Client: The target is an acyl carrier protein family member from Sporomusaceae: MDKFLEVLAEVLDTEAQFTMDTVLKTIEEWDSLSVVSFAAMADIEYGKKLVASDIKKAQTVKDLYNLVAVE

The starting binder is: NNESSTIEILLKELRIILKQLQKEADEVDASDPRRRRVIRKKAERLLRVTRILRARRGGEEDEEDEENEELAIEIIKKMQ

Modelled complex:
Amino acid sequence: MDKFLEVLAEVLDTEAQFTMDTVLKTIEEWDSLSVVSFAAMADIEYGKKLVASDIKKAQTVKDLYNLVAVE
Amino acid sequence: NNESSTIEILLKELRIILKQLQKEADEVDASDPRRRRVIRKKAERLLRVTRILRARRGGEEDEEDEENEELAIEIIKKMQ
Repeated sequence: MDKFLEVLAEVLDTEAQFTMDTVLKTIEEWDSLSVVSFAAMADIEYGKKLVASDIKKAQTVKDLYNLVAVE
Repeated sequence: NNESSTIEILLKELRIILKQLQKEADEVDASDPRRRRVIRKKAERLLRVTRILRARRGGEEDEEDEENEELAIEIIKKMQ
């Protein structure tokens, strides 16, 4: 989990701190580029092949975590 | 076997975002330094992700991806 939050901060290129409960819409840097960047990092760091549409449905940081933690 | 297709899909999505960003860069008011900085930072992030994905793909030559990197660099310079 702590690694995931570090990966997400790198995806967003931000110093902001967030938790699993943070709502993505409140994060200014969360945009269409962040969606693609997250997909790229999910492949690289977790070996998960995600599509942008599934990532765009996420509402919270925990929703993003669940996309990479599920086998 | 479609392992490379995920990277290609992501690169195509980045291309779409880049084209929209180019439009935003062409339309931004020169007297709006905050908006210009937002656009510049987005182009920098886009360039970084594009390079990462191209490297992971294994270095196949693709003129369109090279053109996309060059365009992102051009936007960065314009928004300085």

Consultant: Every structure and outcome here is computed, and none rests on measured binding.

Client: Would Arg45→Leu/Ile52→Leu in the binder be expected to raise or lower binding?

Consultant: Neither; it likely stays unchanged. On the binder's second helix, Arg45 forms a salt bridge with target Asp31, hydrogen-bonds to Ser34 and rests against Asp13 and Leu33. Leucine keeps only the Leu33 contact. Meanwhile, binder Leu52 sits against target Ile44, which isoleucine only grazes. The lost polar contacts may be dispensable, or offset. The starting binder remains the working design.

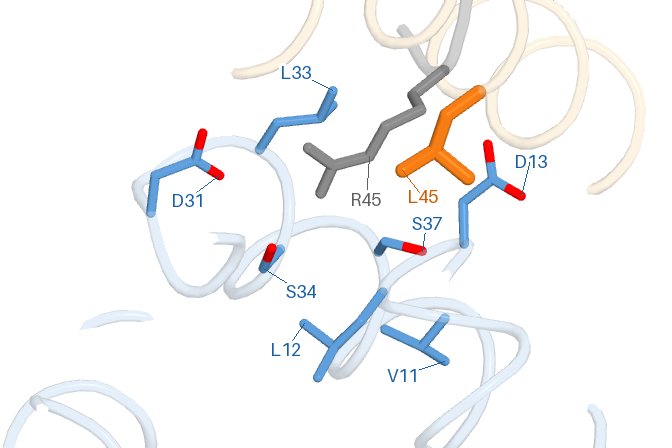
Arg45→Leu near target Asp13, Asp31, Leu33 and Ser34, with the old side chain gray, the new one orange and target residues blue. These views use one predicted model apiece and draw its polar contacts as dashes; the description keeps to bonds found in a majority of the models.

Client: Does Leu14→Arg/Leu46→Ile strengthen binding?

Consultant: No, predicted binding gets far weaker, and the mutant has no reliable placement on the target. Leu14, on the binder's first helix, normally meets target Val36, while binder Leu46 meets target Leu33. A charge against that greasy surface is a plausible cause, though isoleucine's different branching could also matter.

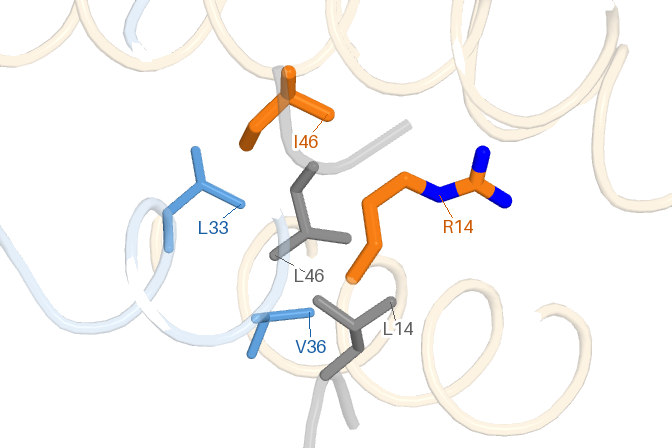
Leu14→Arg/Leu46→Ile beside target Leu33 and Val36.

Client: Would you expect Asp26→Glu/Leu46→Phe to loosen the hold?

Consultant: No, the modelled hold is about the same. Binder position 26 makes no lasting target contact with either acid. Phe46 only brushes target Leu33, and the binder also loses Lys42's contact with Leu33 and Ile17's with Ser32. Close packing at 46 seems dispensable, but the working design stays as it is.

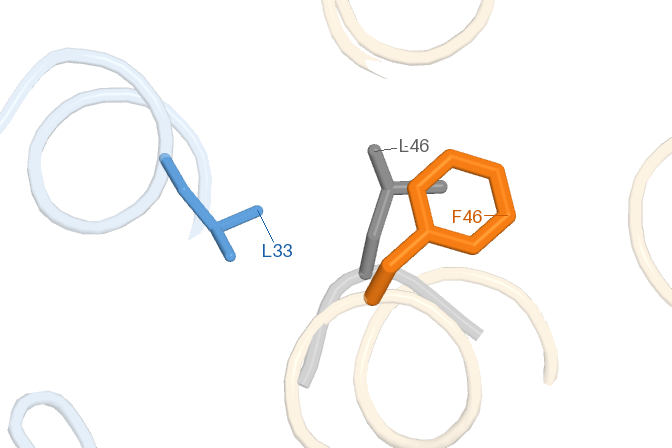
Leu46→Phe beside target Leu33.

Client: Which direction does binding move with Leu10→Val/Arg45→Met?

Consultant: Sharply downward in the prediction, with no trustworthy bound arrangement. Binder Leu10 lies across target Val36, Ala39 and Ala40, and the shorter valine may fail to cover that nonpolar patch. Methionine cannot make Arg45's salt bridge, but neither could the tolerated leucine. That casts suspicion on position 10 without isolating it.

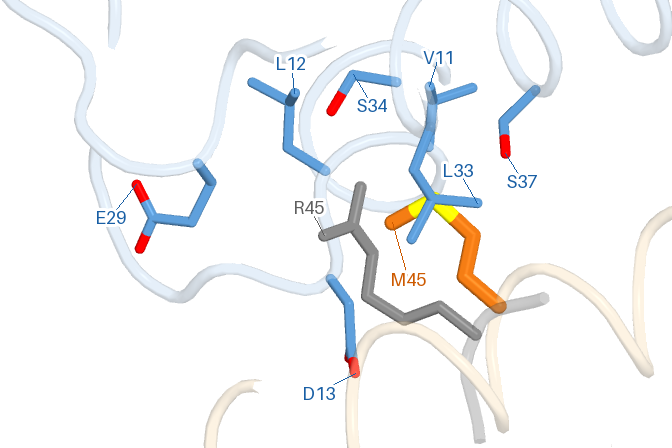
Arg45→Met near target Asp13, Leu33 and Ser34.

Client: What does Arg45→Tyr/Ile52→Met do to affinity?

Consultant: It reduces predicted affinity, and the binder's placement becomes uncertain. Tyrosine puts a bulky ring where arginine reaches target Asp31 and Ser34, while methionine alters the light touch on target Ile44. Without dependable new contacts, neither swap can be singled out.

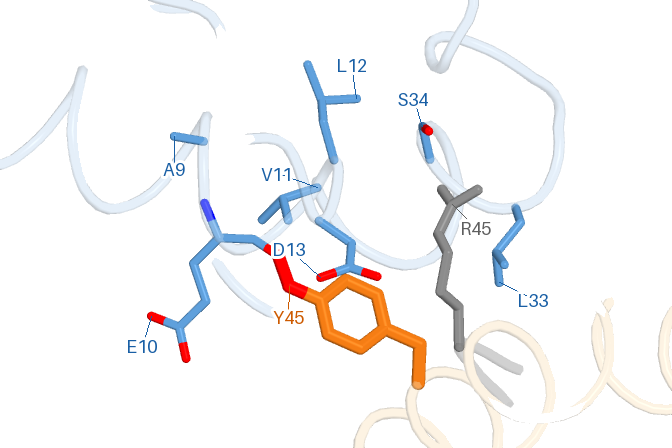
Arg45→Tyr near target Asp13, Leu33 and Ser34.

Client: Is Thr6→Phe a favourable change?

Consultant: Yes, it is predicted to be favourable. Thr6, early in the binder's first helix, hardly reaches target Lys49, whereas phenylalanine lies against both Lys49 and Asp43. Charged side chains have carbon stems too, and a broad ring can probably cover them better than small threonine. Phe6 joins the working design.

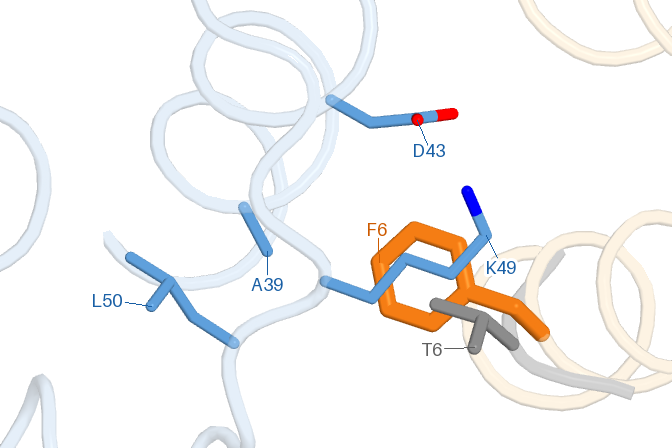
Thr6→Phe beside target Asp43 and Lys49.

Client: Relative to that design, should Arg45→His/Ile52→Leu raise or lower binding?

Consultant: Neither, most likely. Histidine gives up the bonds to target Asp31 and Ser34, but still touches Asp13 and Leu33 and hydrogen-bonds to the Val11 backbone. Binder Leu52 again meets target Ile44, and binder Arg56 adds packing against Asp43. This may be an even trade, and neither swap is kept.

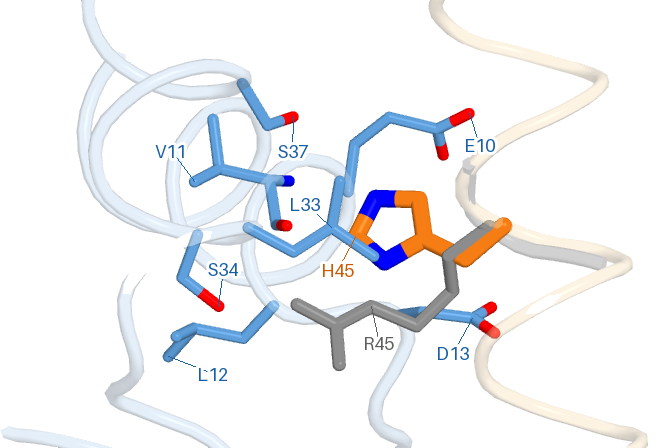
Arg45→His near target Val11, Asp13 and Leu33.

Client: Does Leu46→Phe/Val49→Phe make binding stronger?

Consultant: Yes, it strengthens predicted binding. Binder Val49 touches only target Ser37, while Phe49 also reaches Val11 and Met41, two hydrophobic partners suited to a ring. Phe46 again only skims target Leu33. Binder Arg45 gains contact with target Leu12, although binder Glu44 comes near the like-charged Asp13. Since Phe46 brought no gain in the earlier pairing, Phe49 is the likelier contributor, but it never appears as a lone swap. Both enter the working design.

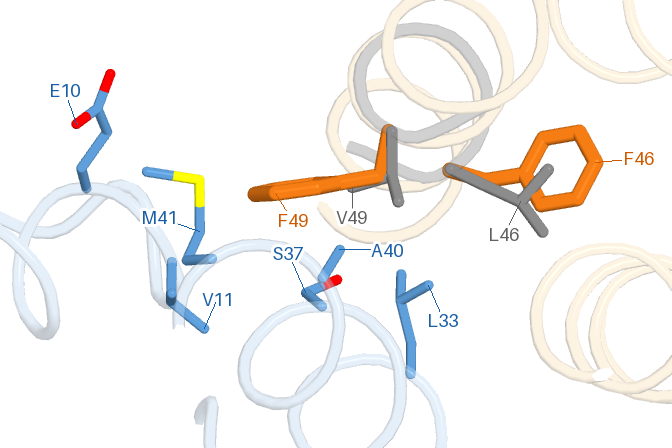
Leu46→Phe/Val49→Phe among target Val11, Leu33, Ser37 and Met41.

Client: Should Glu3→Val/Phe49→Leu loosen the binder's grip?

Consultant: Yes, the modelled grip loosens. Binder Leu49 touches target Val36 and Ser37 but misses Val11 and Met41, and binder Leu53 loses target Ala40. Val3 still rests on target Lys49, without glutamate's salt bridge to it or its like-charge approach to Asp43. The result fits a need for the ring's reach, though either swap could contribute.

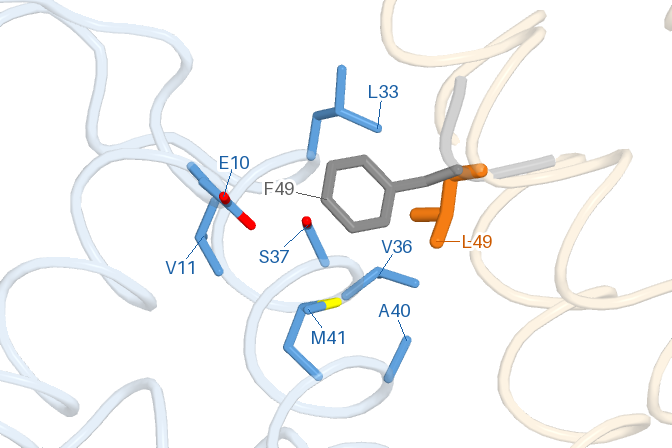
Phe49→Leu among target Val11, Val36, Ser37 and Met41.

Client: Which way does binding go with Glu3→Asp/Val38→Leu?

Consultant: Nowhere; the prediction stays flat. The binder's shorter Asp3 preserves the salt bridge to target Lys49 and remains close to Asp43. Binder Leu38 settles against target Glu28, which valine scarcely reaches, but that extra contact brings no evident benefit. Neither is adopted.

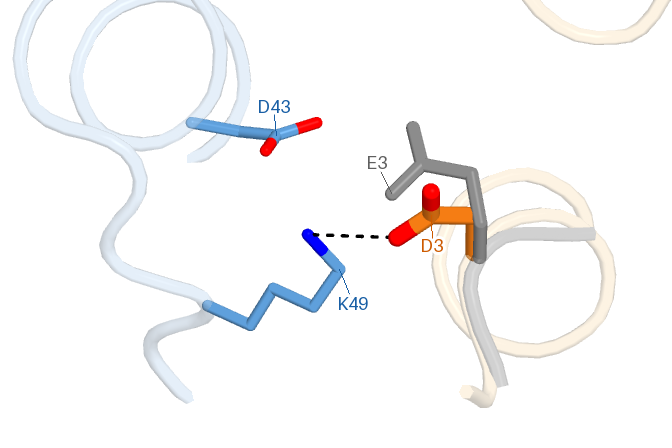
Glu3→Asp near target Asp43 and Lys49.

Client: What happens to affinity with Phe6→Leu?

Consultant: Predicted affinity falls. Leucine still contacts target Asp43 and Lys49, but two salt bridges disappear: binder Glu3 to Lys49, and binder Arg56 to Asp43. The ring may cover more surface or help position those target side chains. Being hydrophobic is apparently not enough, so Phe6 stays.

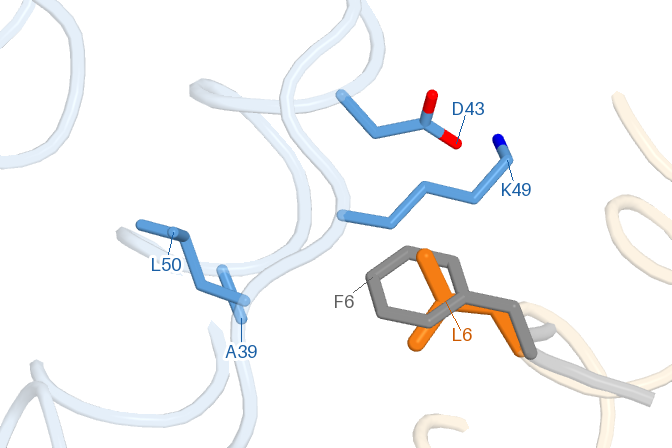
Phe6→Leu beside target Asp43 and Lys49.

Client: Is Asn1→Ser/Asn2→Pro favourable for binding?

Consultant: Yes, favourable by prediction, though the contacts don't explain it. Binder position 1 has no persistent target partner before or after, and position 2 just grazes target Lys49 either way. Serine followed by proline often starts a helix well, so the pair might steady the binder's first helix. Both are carried forward.

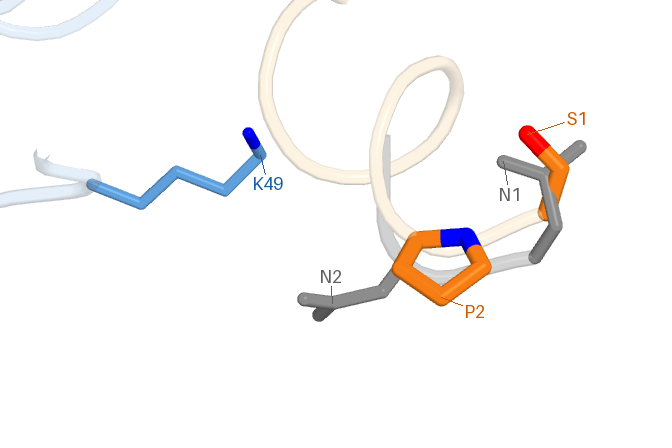
Asn1→Ser/Asn2→Pro near target Lys49.

Client: Against the updated working design, would Glu3→Asp/Ile52→Leu raise or lower binding?

Consultant: Neither; expected binding is about level. Asp3 retains the salt bridge to target Lys49, and Leu52 once more makes fuller contact with target Ile44. No mutant carrying that leucine has improved, so the added packing seems to count for little.

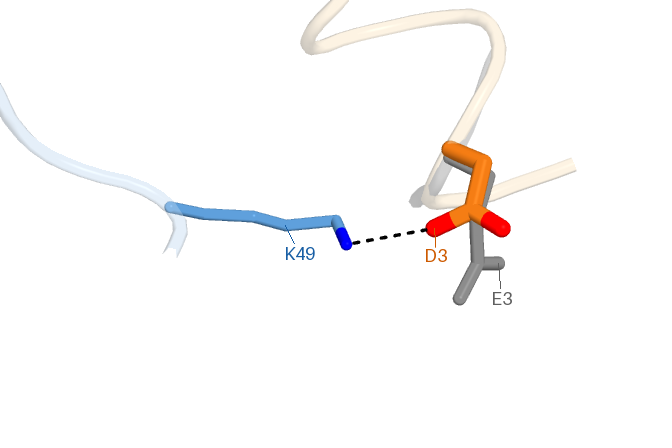
Glu3→Asp near target Lys49.

Client: Does Glu3→Asp alone strengthen binding?

Consultant: No, predicted binding stays about the same. Aspartate bridges to target Lys49 and rests against it, while also approaching the negative Asp43. Either acid appears to serve, and the match with the previous mutant suggests Leu52 is roughly neutral too. Glu3 remains.

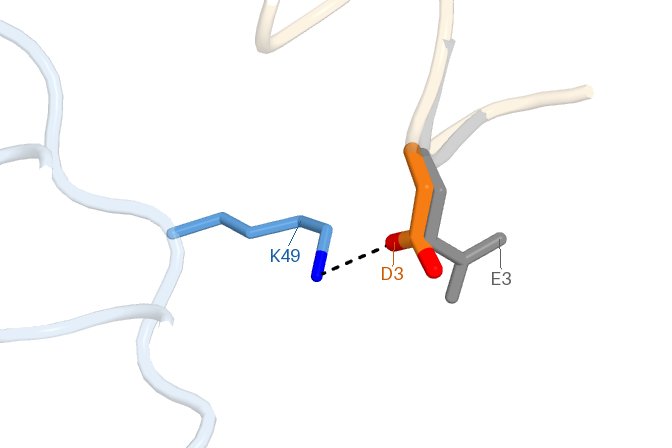
Glu3→Asp beside target Asp43 and Lys49.

Client: Would you expect Glu61→Asp to weaken the hold?

Consultant: No, the computed hold is essentially unchanged. Position 61 lies in a binder loop, and neither residue engages the target consistently. Shortening an acid there gives little reason for change, and the swap is left out.

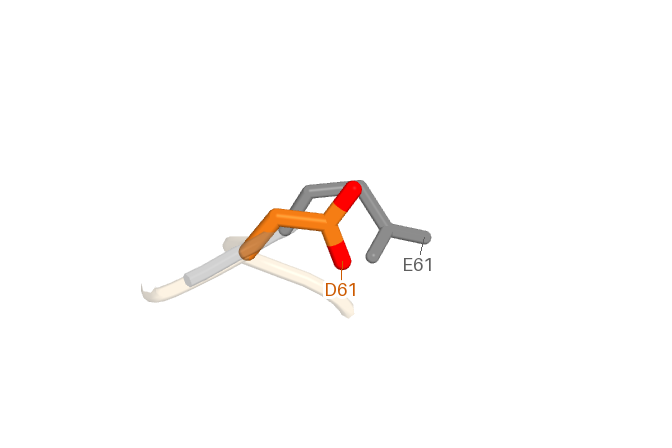
Glu61→Asp, with no target residue close enough to be drawn.

Client: Where does binding move with Glu3→Met/Glu13→Lys?

Consultant: It stays flat in the prediction. Met3 loses the salt bridge and barely reaches target Lys49. Binder Lys13 keeps glutamate's contact with target Val36, presumably through its carbon stem, and adds Ala52. Unless the swaps cancel, neither acid is essential, which points more toward Phe49→Leu in the earlier Glu3→Val pairing. The working design is unchanged.

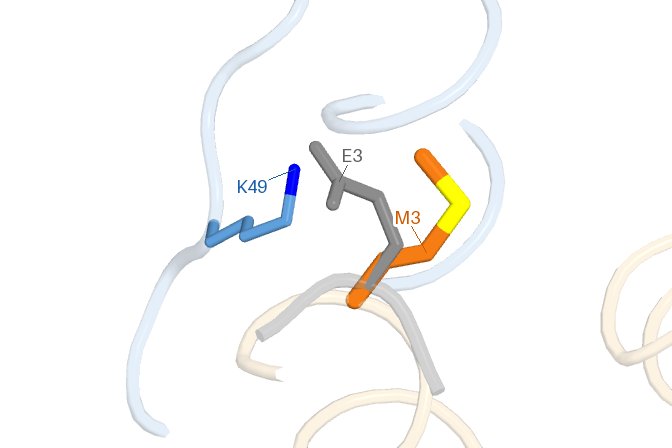
Glu3→Met near target Lys49.

Client: What does Leu53→Arg/Arg56→His do to affinity?

Consultant: It greatly reduces predicted affinity. Binder Leu53 covers target Ala40, but arginine there finds no stable partner. His56 keeps target Ile44 and loses the salt bridge to Asp43. Contacts shift elsewhere too: binder Leu10 leaves Val36 and Ala39, and binder Arg34 loses its bridge to Glu28. New contacts from binder positions 45, 46 and 49 don't compensate. A charge facing nonpolar Ala40, the missing Asp43 bridge, or both may be responsible.

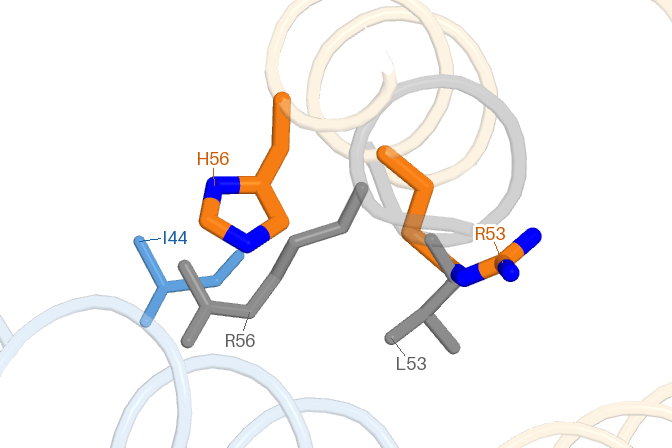
Leu53→Arg/Arg56→His near target Ile44, with the old binder laid onto the new pose.

Client: Is Ile17→Met a favourable swap?

Consultant: No, it is predicted to be strongly unfavourable. Methionine keeps isoleucine's contacts with target Leu33 and Val36 and even adds Ser32. Elsewhere, binder Phe46 gains Leu33, and binder Arg56 bonds to the Asp43 backbone while nearing the positive Lys49. But the binder loses Arg34's bridge to Glu28, Lys42's contact with Leu33 and Arg45's with Leu12. The longer, flexible side chain may shift how the helices sit, so Ile17 stays.

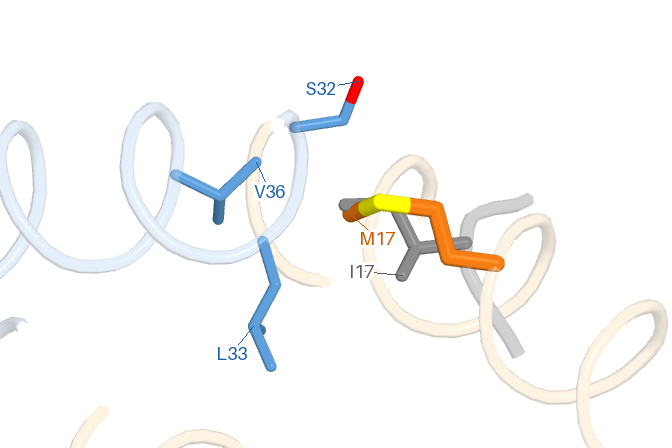
Ile17→Met beside target Ser32, Leu33 and Val36.

Client: Which design comes out best overall?

Consultant: The one carrying Asn1→Ser/Asn2→Pro/Thr6→Phe/Leu46→Phe/Val49→Phe. Its predicted binding is far better than the starting binder's, with a confidently modelled interface.

Its sequence is: SPESSFIEILLKELRIILKQLQKEADEVDASDPRRRRVIRKKAERFLRFTRILRARRGGEEDEEDEENEELAIEIIKKMQ

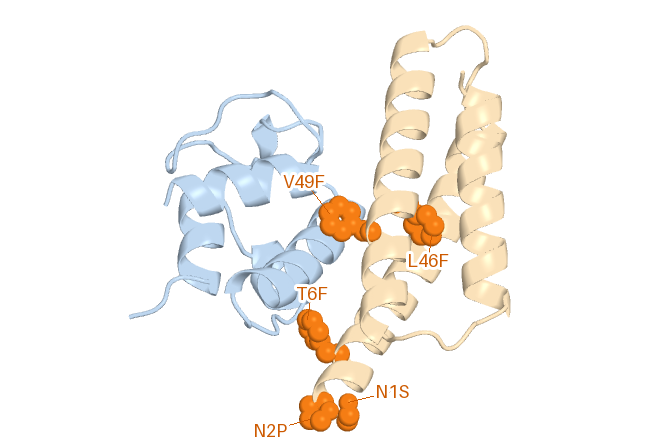
The final complex, with the target pale blue, the binder pale orange and side chains that differ from the start as orange spheres.

Client: So what does this target want from a binder?

Consultant: The predictions favour nonpolar side chains along the target helix bearing Leu33, Val36, Ala39 and Ala40, supplied by binder Leu10, Leu14, Ile17 and Leu53. They also favour two rings: binder Phe6 against target Asp43 and Lys49, and probably binder Phe49 across target Val11, Ser37 and Met41. Serine and proline at the binder's start help as a pair.

Around that patch, binder arginines 34, 45, 48 and 56 pair with target Glu28, Asp31, Glu10 and Asp43, respectively. Not every bridge looks necessary, since binder positions 3 and 45 tolerate some uncharged replacements, and extra packing at 38 or 52 adds little.

The clearest swaps to avoid are methionine at binder position 17 and leucine at 6. With less certainty, because the evidence comes from paired swaps, the predictions also disfavour arginine at 14 or 53, smaller side chains at 10 or 49, and giving up Arg56.